Biochemist: The target is a DUF2630 family protein from Actinomycetota.

Target sequence: MTTQEIHTEIERASERRTELYRLLSEGHNPETAAELSELNARLDELWNEHRALRARMRFGDPEAIVKRARLEERLERAA

Starting minibinder: SEEEDEDEAEREDRELAELQIRILRKQKELIRESGSEFMAEGYQQTVREFRSYFGDSPEAVELLRRVL

Modelled complex:
């Protein structure tokens, strides 16, 4: 997912979660409580995915970092 | 007004923080209307998510202070 897609999904899920809390305040509903639990799990996934993309923006792809380090090591050995 | 010298990651974090603040403001309005413990729980969950992601940077602390 792109960062913009993640932002859209976080906003949508957060708004839905807010509505579910409002519905639960009007009366308990097991189906509403179950959806709330699923949304919390979904939001955890979205936040984690955004953290991973943010790290790539700042520090680059972990595989690229390892590849660059190995390239530098080879250049040192050849010298 | 303008986003000078911010890198892409900082811009994305700012957009994310602003959307979370909009959610928090809506939740506060609903709490005032309902007084419900469920609405208060939803508010606290959103605050926890904000603090968990943004930490205690000066900008994040100020944004949250204005809502809380």
């Amino acid at each position: 997912m792109t960062t913009q897609e993640i932002h859209t999904e976080i906003e949508r899920a957060s708004e839905r979660r807010t509505e579910l809390y409002r519905l639960l305040s009007e009366g308990h509903n097991p189906e509403t409580a179950a959806e709330l639990s699923e949304l919390n799990a979904r939001l955890d996934e979205l936040w984690n995915e955004h953290r991973a993309l943010r790290a790539r923006m700042r520090f680059g792809d972990p595989e690229a970092i390892v590849k660059r380090a190995r390239l530098e090591e080879r250049l040192e050995r050849a010298a | 007004s303008e986003e000078e010298d911010e890198d892409e990651a900082e811009r994305e974090d700012r957009e994310l923080a602003e959307l979370q603040i909009r959610i928090l403001r809506k939740q506060k309005e609903l709490i005032r209307e309902s007084g419900s413990e469920f609405m208060a729980e939803g508010y606290q969950q959103t605050v926890r998510e904000f603090r968990s992601y943004f930490g205690d940077s000066p900008e994040a602390v100020e944004l949250l202070r204005r809502v809380l």

All structures and binding effects here are computational predictions, not measurements.

Round one puts methionine in place of binder Arg22 and alanine in place of Glu49. Arg22 forms a salt bridge with target Glu11; Glu49 forms one with target Arg17 and rests against Trp47. How does predicted recognition change?

Structural biologist: It worsens greatly. Ala49 still touches target Trp47, but both salt bridges vanish. That probably explains the loss, though this round cannot say which bridge matters.

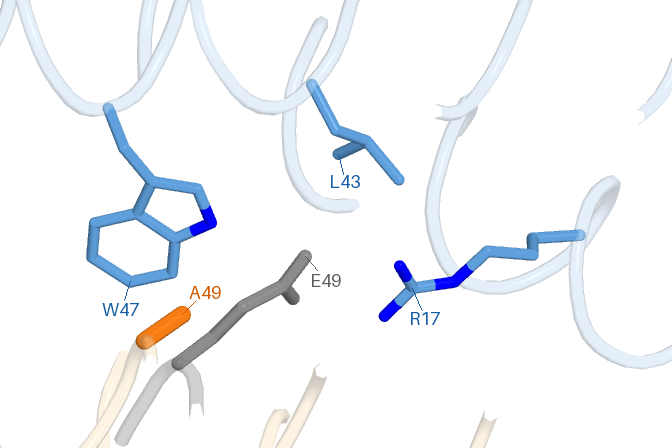
Alanine in place of binder Glu49, with the old side chain gray, the new one orange, and target Arg17, Leu43 and Trp47 blue. Here and below, any dashes link polar atoms that lie close in one sampled model; the text counts only contacts that most of the models share.

Biochemist: Next come alanine in place of that same binder Arg22 and aspartate in place of Glu41, which lies against target Tyr21. Is binding predicted to be stronger?

Structural biologist: No, it appears comparable, so the starting design remains the incumbent. Asp41 hardly reaches target Tyr21, and the bridge to target Glu11 goes again. That bridge seems dispensable, which points to Glu49 for the earlier loss.

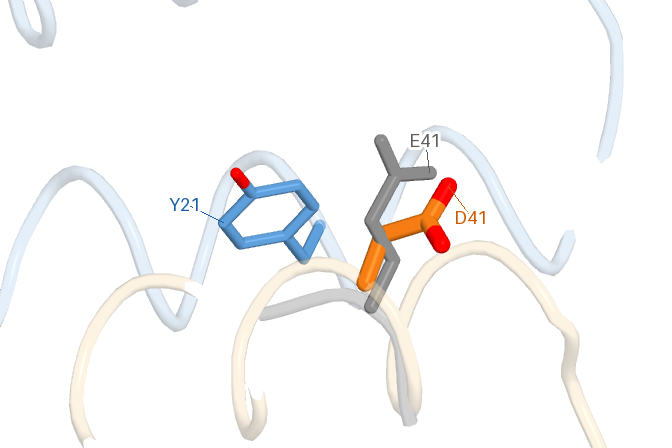
Aspartate in place of binder Glu41, beside target Tyr21.

Biochemist: Take aspartate in place of binder Glu15, which hydrogen-bonds to target Gln4, and alanine in place of loop residue Ser36, which grazes target Ser25. Is predicted binding stronger or weaker?

Structural biologist: About equal, and neither is kept. Asp15 only brushes target His7, and Ala36 has no lasting contact. The bond to target Gln4 apparently contributes little.

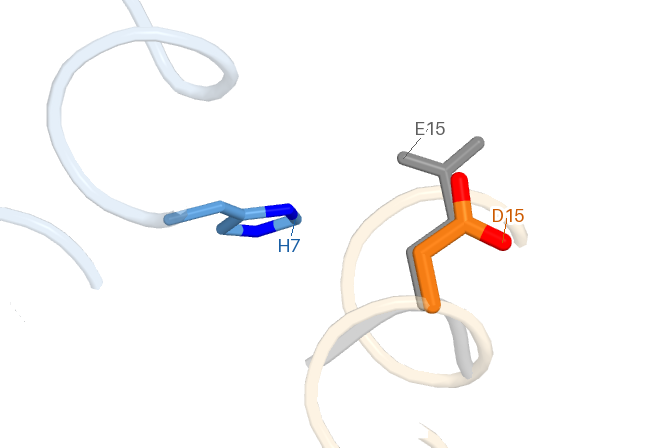
Aspartate in place of binder Glu15 near target His7, with the old binder laid onto the new pose.

Biochemist: Now aspartate in place of binder Glu12 and histidine in place of Ile23. Glu12 contacts target Thr3, Gln4, His7 and Met57; Ile23 sits against target Ser14 and Glu15. Which is modelled to bind more tightly, variant or incumbent?

Structural biologist: The variant, which becomes the incumbent. Asp12 keeps hydrogen bonds to target Thr3 and His7. His23 preserves the packing and adds hydrogen bonds to target Thr18 and the Ser14 backbone. A polar ring plausibly suits this polar patch better than isoleucine, although the two substitutions cannot be credited separately.

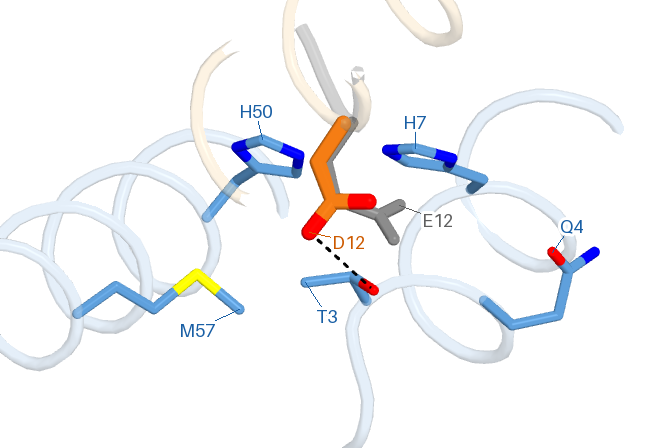
Aspartate in place of binder Glu12, with target Thr3, Gln4, His7, His50 and Met57.

Biochemist: Consider serine in place of that Asp12 and glutamine in place of binder Leu16, which nestles among target His7, Ile10, Trp47 and His50. Is an affinity gain expected?

Structural biologist: No, predicted affinity falls sharply. Ser12 bonds to target His7 but releases Thr3, while Gln16 loses target Trp47 and His50. His23 also loses its hydrogen bonds. A polar amide probably fits leucine's largely aromatic surroundings poorly, though serine may share the blame.

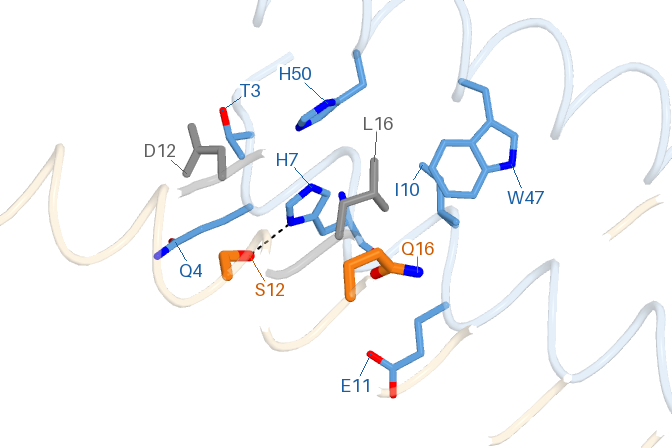
Glutamine in place of binder Leu16 and serine in place of Asp12, with target Thr3, Gln4, His7, Ile10, Glu11, Trp47 and His50.

Biochemist: Binder Asp5 just grazes target Met57, as Leu30 does target Thr18. How do serine in place of Asp5 and aspartate in place of Leu30 alter modelled recognition?

Structural biologist: It worsens. Ser5 remains peripheral, and Asp30 gains a salt bridge to target Arg22, while binder Leu19 slips off target His7. These contacts do not clearly explain the decline.

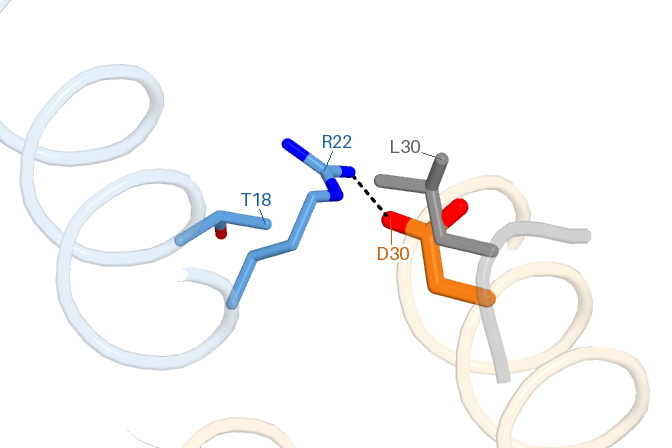
Aspartate in place of binder Leu30, with target Thr18 and Arg22.

Biochemist: Binder Gln27 hydrogen-bonds to target Thr18. Is a variant with only aspartate in place of Gln27 predicted to bind more strongly?

Structural biologist: Yes, and it is the new incumbent. Asp27 both bonds to and packs against target Thr18. Elsewhere, binder Gln20 picks up target Ile10 and Ser14, and binder Ser36 bonds to target Ser25. The shorter side chain may let the helices settle together more snugly.

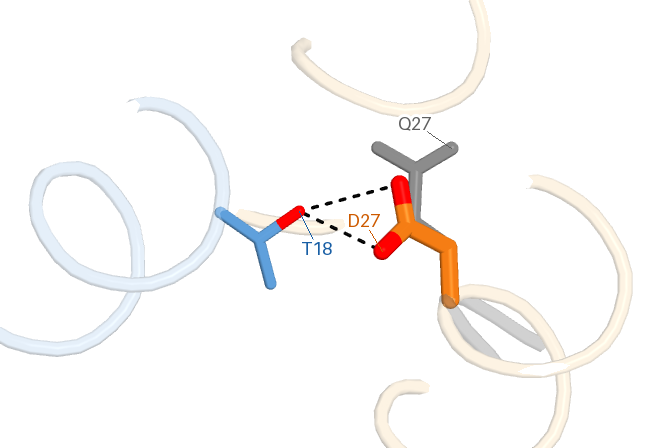
Aspartate in place of binder Gln27, beside target Thr18.

Biochemist: Next are glutamate in place of binder Ala9, which rests on target Met57, and valine in place of Gln45, which packs and hydrogen-bonds with target Arg17 and Tyr21. Stronger or weaker in the prediction?

Structural biologist: Much weaker. Glu9 forms salt bridges with target Arg54 and Arg58 but leaves Met57, and binder Asp12 loses its hydrogen bonds. Val45 retains only packing against target Arg17. The larger residue at position 9 may displace that end of the first helix, but its effect is not isolated.

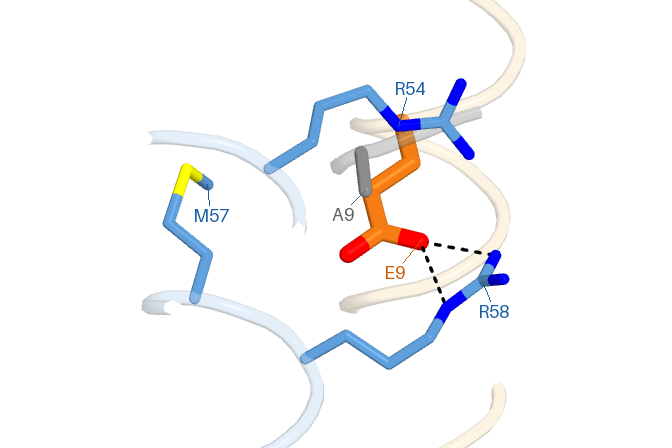
Glutamate in place of binder Ala9, with target Arg54, Met57 and Arg58.

Biochemist: Take histidine in place of binder Leu30, which skims target Thr18, and threonine in place of Ser36, now bonded to target Ser25. Does variant or incumbent have the tighter computed binding?

Structural biologist: The incumbent. His30 finds no stable partner, and Thr36 touches target Ser25 without the hydrogen bond. Either substitution could be responsible.

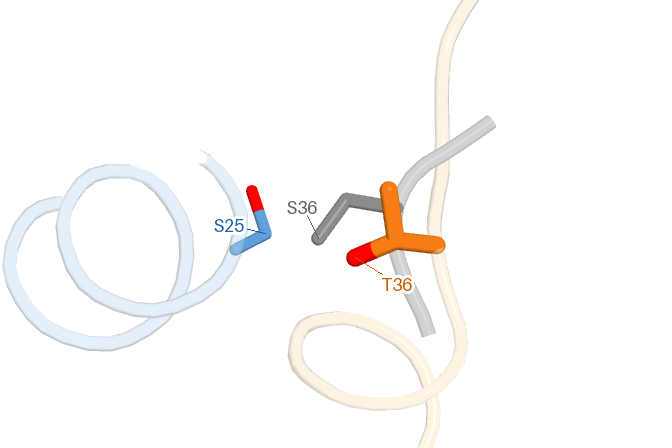
Threonine in place of binder Ser36, beside target Ser25.

Biochemist: What about leucine in place of binder Glu15, in marginal contact with target His7, and aspartate in place of Glu49, which bridges to target Arg17 and hydrogen-bonds to Trp47? Do they raise predicted affinity?

Structural biologist: No, they reduce it greatly. Leu15 stays marginal. Asp49 keeps the salt bridge and the packing against target Trp47, but loses the hydrogen bond and lies near the target's negatively charged Asp44. Charge alone seems insufficient without glutamate's reach, though leucine could contribute.

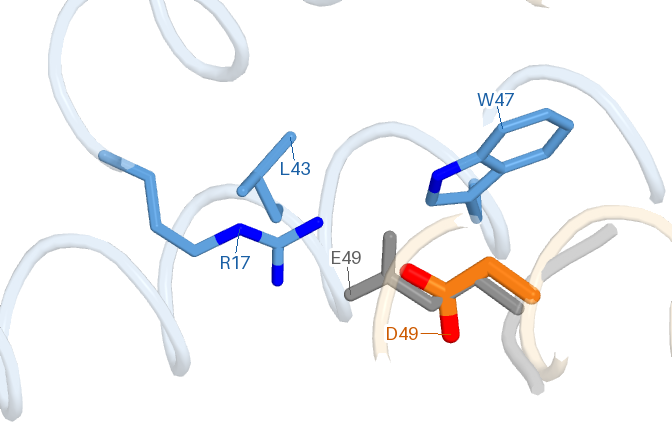
Aspartate in place of binder Glu49, with target Arg17, Leu43 and Trp47.

Biochemist: Binder Glu6 leans on target Arg58. What does aspartate in place of Glu6 do to predicted recognition?

Structural biologist: It is essentially unchanged, so Glu6 stays. The shorter aspartate scarcely reaches target Arg58, suggesting that this packing matters little.

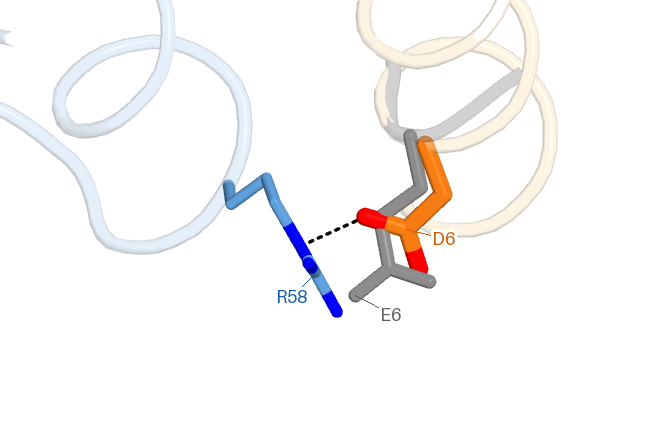
Aspartate in place of binder Glu6, beside target Arg58.

Biochemist: Now aspartate in place of binder Ala9, on target Met57, and arginine in place of Gln20, which touches target Ile10 and Trp47 and bonds to Ser14. Is stronger binding expected?

Structural biologist: No, it appears far weaker. Asp9 bridges to target Arg54, while binder Asp12 again loses its hydrogen bonds. Arg20 keeps glutamine's contacts and bridges to target Glu11, but approaches the target's positive Arg17. Repulsion there, or disruption around position 9, may outweigh both new bridges.

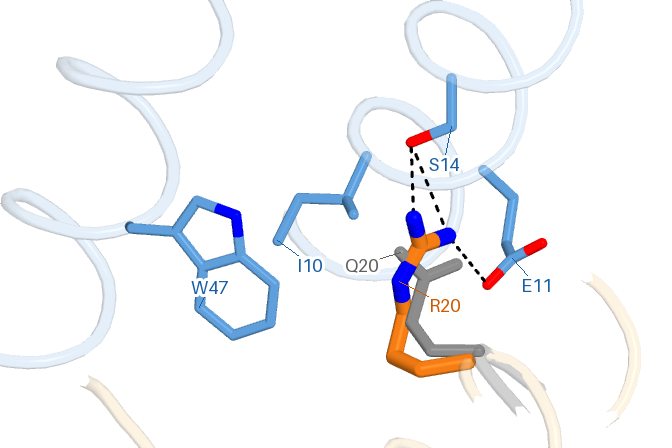
Arginine in place of binder Gln20 near target Ile10, Glu11, Ser14 and Trp47, with the old binder laid onto the new pose.

Biochemist: Then serine in place of that Gln20, with glutamate in place of binder Asp27, the partner of target Thr18. Is modelled binding stronger or weaker?

Structural biologist: Neither, so the incumbent stands. Ser20 touches only target Trp47, and Glu27 keeps the bond to target Thr18 without the packing. Gln20's other contacts look expendable, unless the substitutions offset each other.

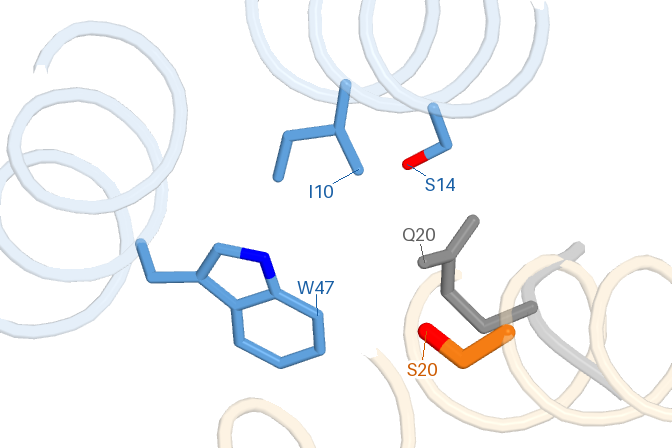
Serine in place of binder Gln20, with target Ile10, Ser14 and Trp47.

Biochemist: Compare the incumbent with glutamine in place of binder Glu49, the partner of target Arg17 and Trp47. Which is predicted to bind more tightly?

Structural biologist: The incumbent, by a wide margin. Gln49 still packs and bonds with target Trp47 and adds a bond to target Asp44, but the salt bridge is gone. Glutamine has nearly the same shape, so the negative charge is probably what counts.

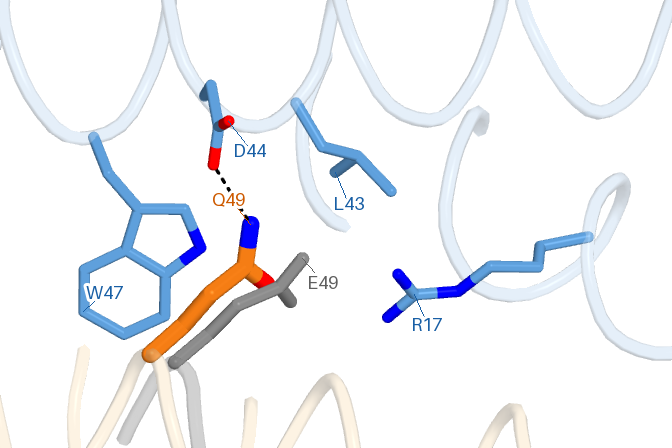
Glutamine in place of binder Glu49, with target Arg17, Leu43, Asp44 and Trp47.

Biochemist: Does valine in place of Glu49, at that same site, improve computed affinity?

Structural biologist: No, it drops steeply. Val49 makes only glancing contact with target Trp47, and binder Gln45 loses its bond to target Arg17. Short and nonpolar, valine offers neither the charge nor the reach this site seems to need.

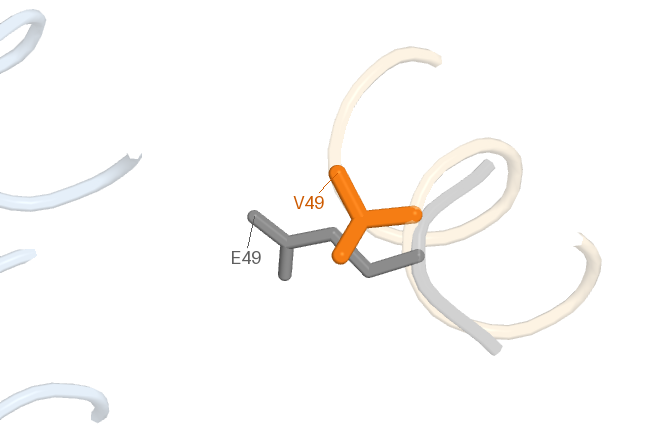
Valine in place of binder Glu49, with the old binder laid onto the new pose.

Biochemist: Next come asparagine in place of binder Glu6, against target Arg58, and glutamine in place of His23, which engages target Ser14, Glu15 and Thr18. How does predicted recognition respond?

Structural biologist: It worsens greatly. Asn6 hardly meets target Arg58. Gln23 still touches target Ser14 and bonds to Thr18, but loses the backbone bond and the packing against target Glu15. Shortening position 6 is tolerated with aspartate, so the missing histidine ring is the likelier cause.

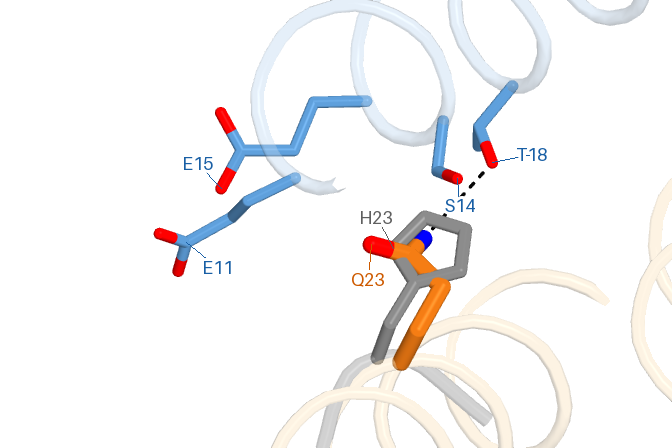
Glutamine in place of binder His23, with target Glu11, Ser14, Glu15 and Thr18.

Biochemist: Binder Gln20 contacts target Ile10, Ser14 and Trp47, and Gln45 contacts target Arg17 and Tyr21. With valine in place of each, is binding predicted to strengthen?

Structural biologist: Yes, and both valines are carried forward. Val20 packs against target Trp47 and Val45 against target Arg17, while the glutamines' hydrogen bonds disappear. Contacts alone do not explain the gain; perhaps small nonpolar groups cost less to bury than amides. Val45's presence here also casts suspicion on Glu9 in their earlier pairing.

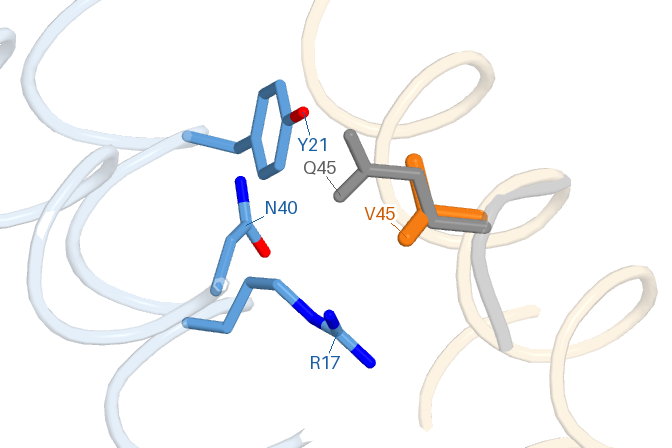
Valine in place of binder Gln45, with target Arg17, Tyr21 and Asn40.

Biochemist: Binder Leu19 lies against target His7 and Glu11. With isoleucine in place of Leu19, is expected binding stronger or weaker?

Structural biologist: About equal, so leucine stays. Ile19 touches the same residues, suggesting that either shape fits. Binder Arg22 regains its bridge to target Glu11 without evident benefit.

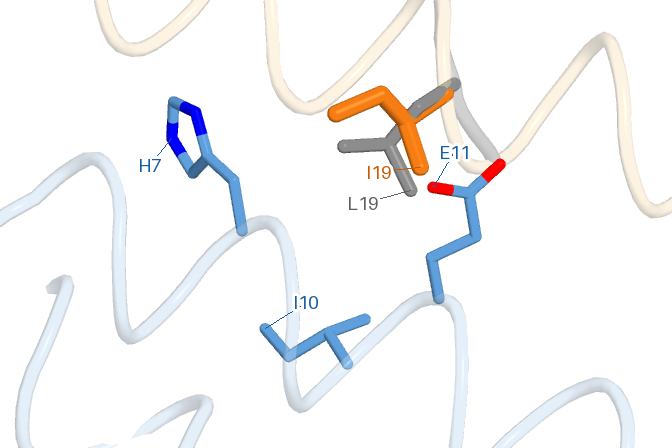
Isoleucine in place of binder Leu19, with target His7, Ile10 and Glu11.

Biochemist: Take glutamate in place of binder Ala9, still on target Met57, and glutamate in place of Arg32, which has no consistent target contact. Which is modelled to bind more tightly, variant or incumbent?

Structural biologist: The incumbent. Glu9 packs against target Arg54, Met57 and Arg58, with a salt bridge and a backbone hydrogen bond to Arg58, while Glu32 stays unengaged. The added contacts do not explain the loss, but every variant with an acid at position 9 fares worse, always alongside another substitution.

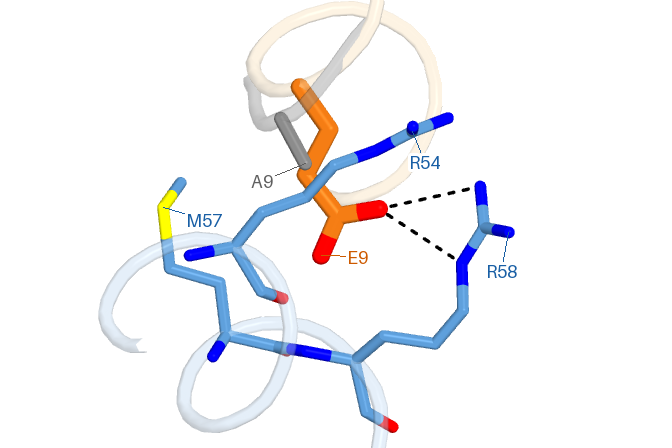
Glutamate in place of binder Ala9, beside target Arg54, Met57 and Arg58.

Biochemist: Which design is best overall?

Structural biologist: The one carrying Asp12, Val20, His23, Asp27 and Val45. It is predicted to bind far better than the start, with a confidently modelled interface.

Final sequence: SEEEDEDEAERDDRELAELVIRHLRKDKELIRESGSEFMAEGYQVTVREFRSYFGDSPEAVELLRRVL

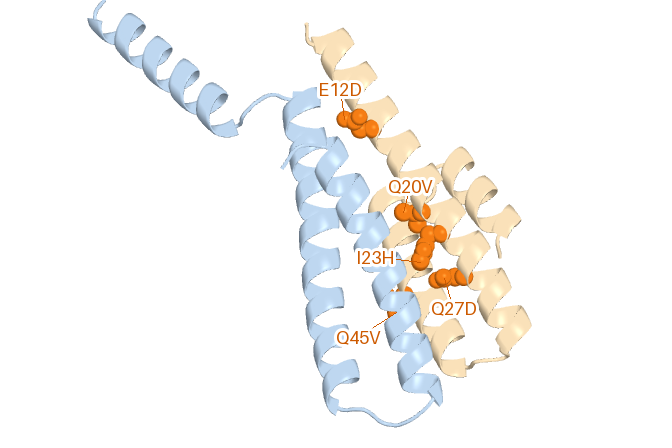
The final complex, with the target pale blue, the binder pale orange and side chains that differ from the start as orange spheres.

Biochemist: What does this target want from a binder?

Structural biologist: The predictions most clearly favor glutamate at binder position 49, with the charge to pair with target Arg17 and the length to bond to Trp47. Around that tryptophan they favor nonpolar and aromatic packing, supplied by binder Leu16, Val20, Tyr53 and Phe54, with Val45 against target Arg17. Binder Phe38 and Met39 cover target Tyr21, though they, like Tyr53 and Phe54, are never varied.

Along the first helix, the predictions favor histidine at 23 and aspartate at 27 facing target Thr18, aspartate at 12 beside target Thr3 and His7, leucine or isoleucine at 19, and a small alanine at 9 against target Met57.

They disfavor shortening or neutralising Glu49. Less certainly, because the substitutions come in pairs, they disfavor acids at 9, glutamine at 16 or 23, arginine at 20 and polar replacements for Leu30. An extra salt bridge is not enough to improve predicted binding, especially when established contacts give way.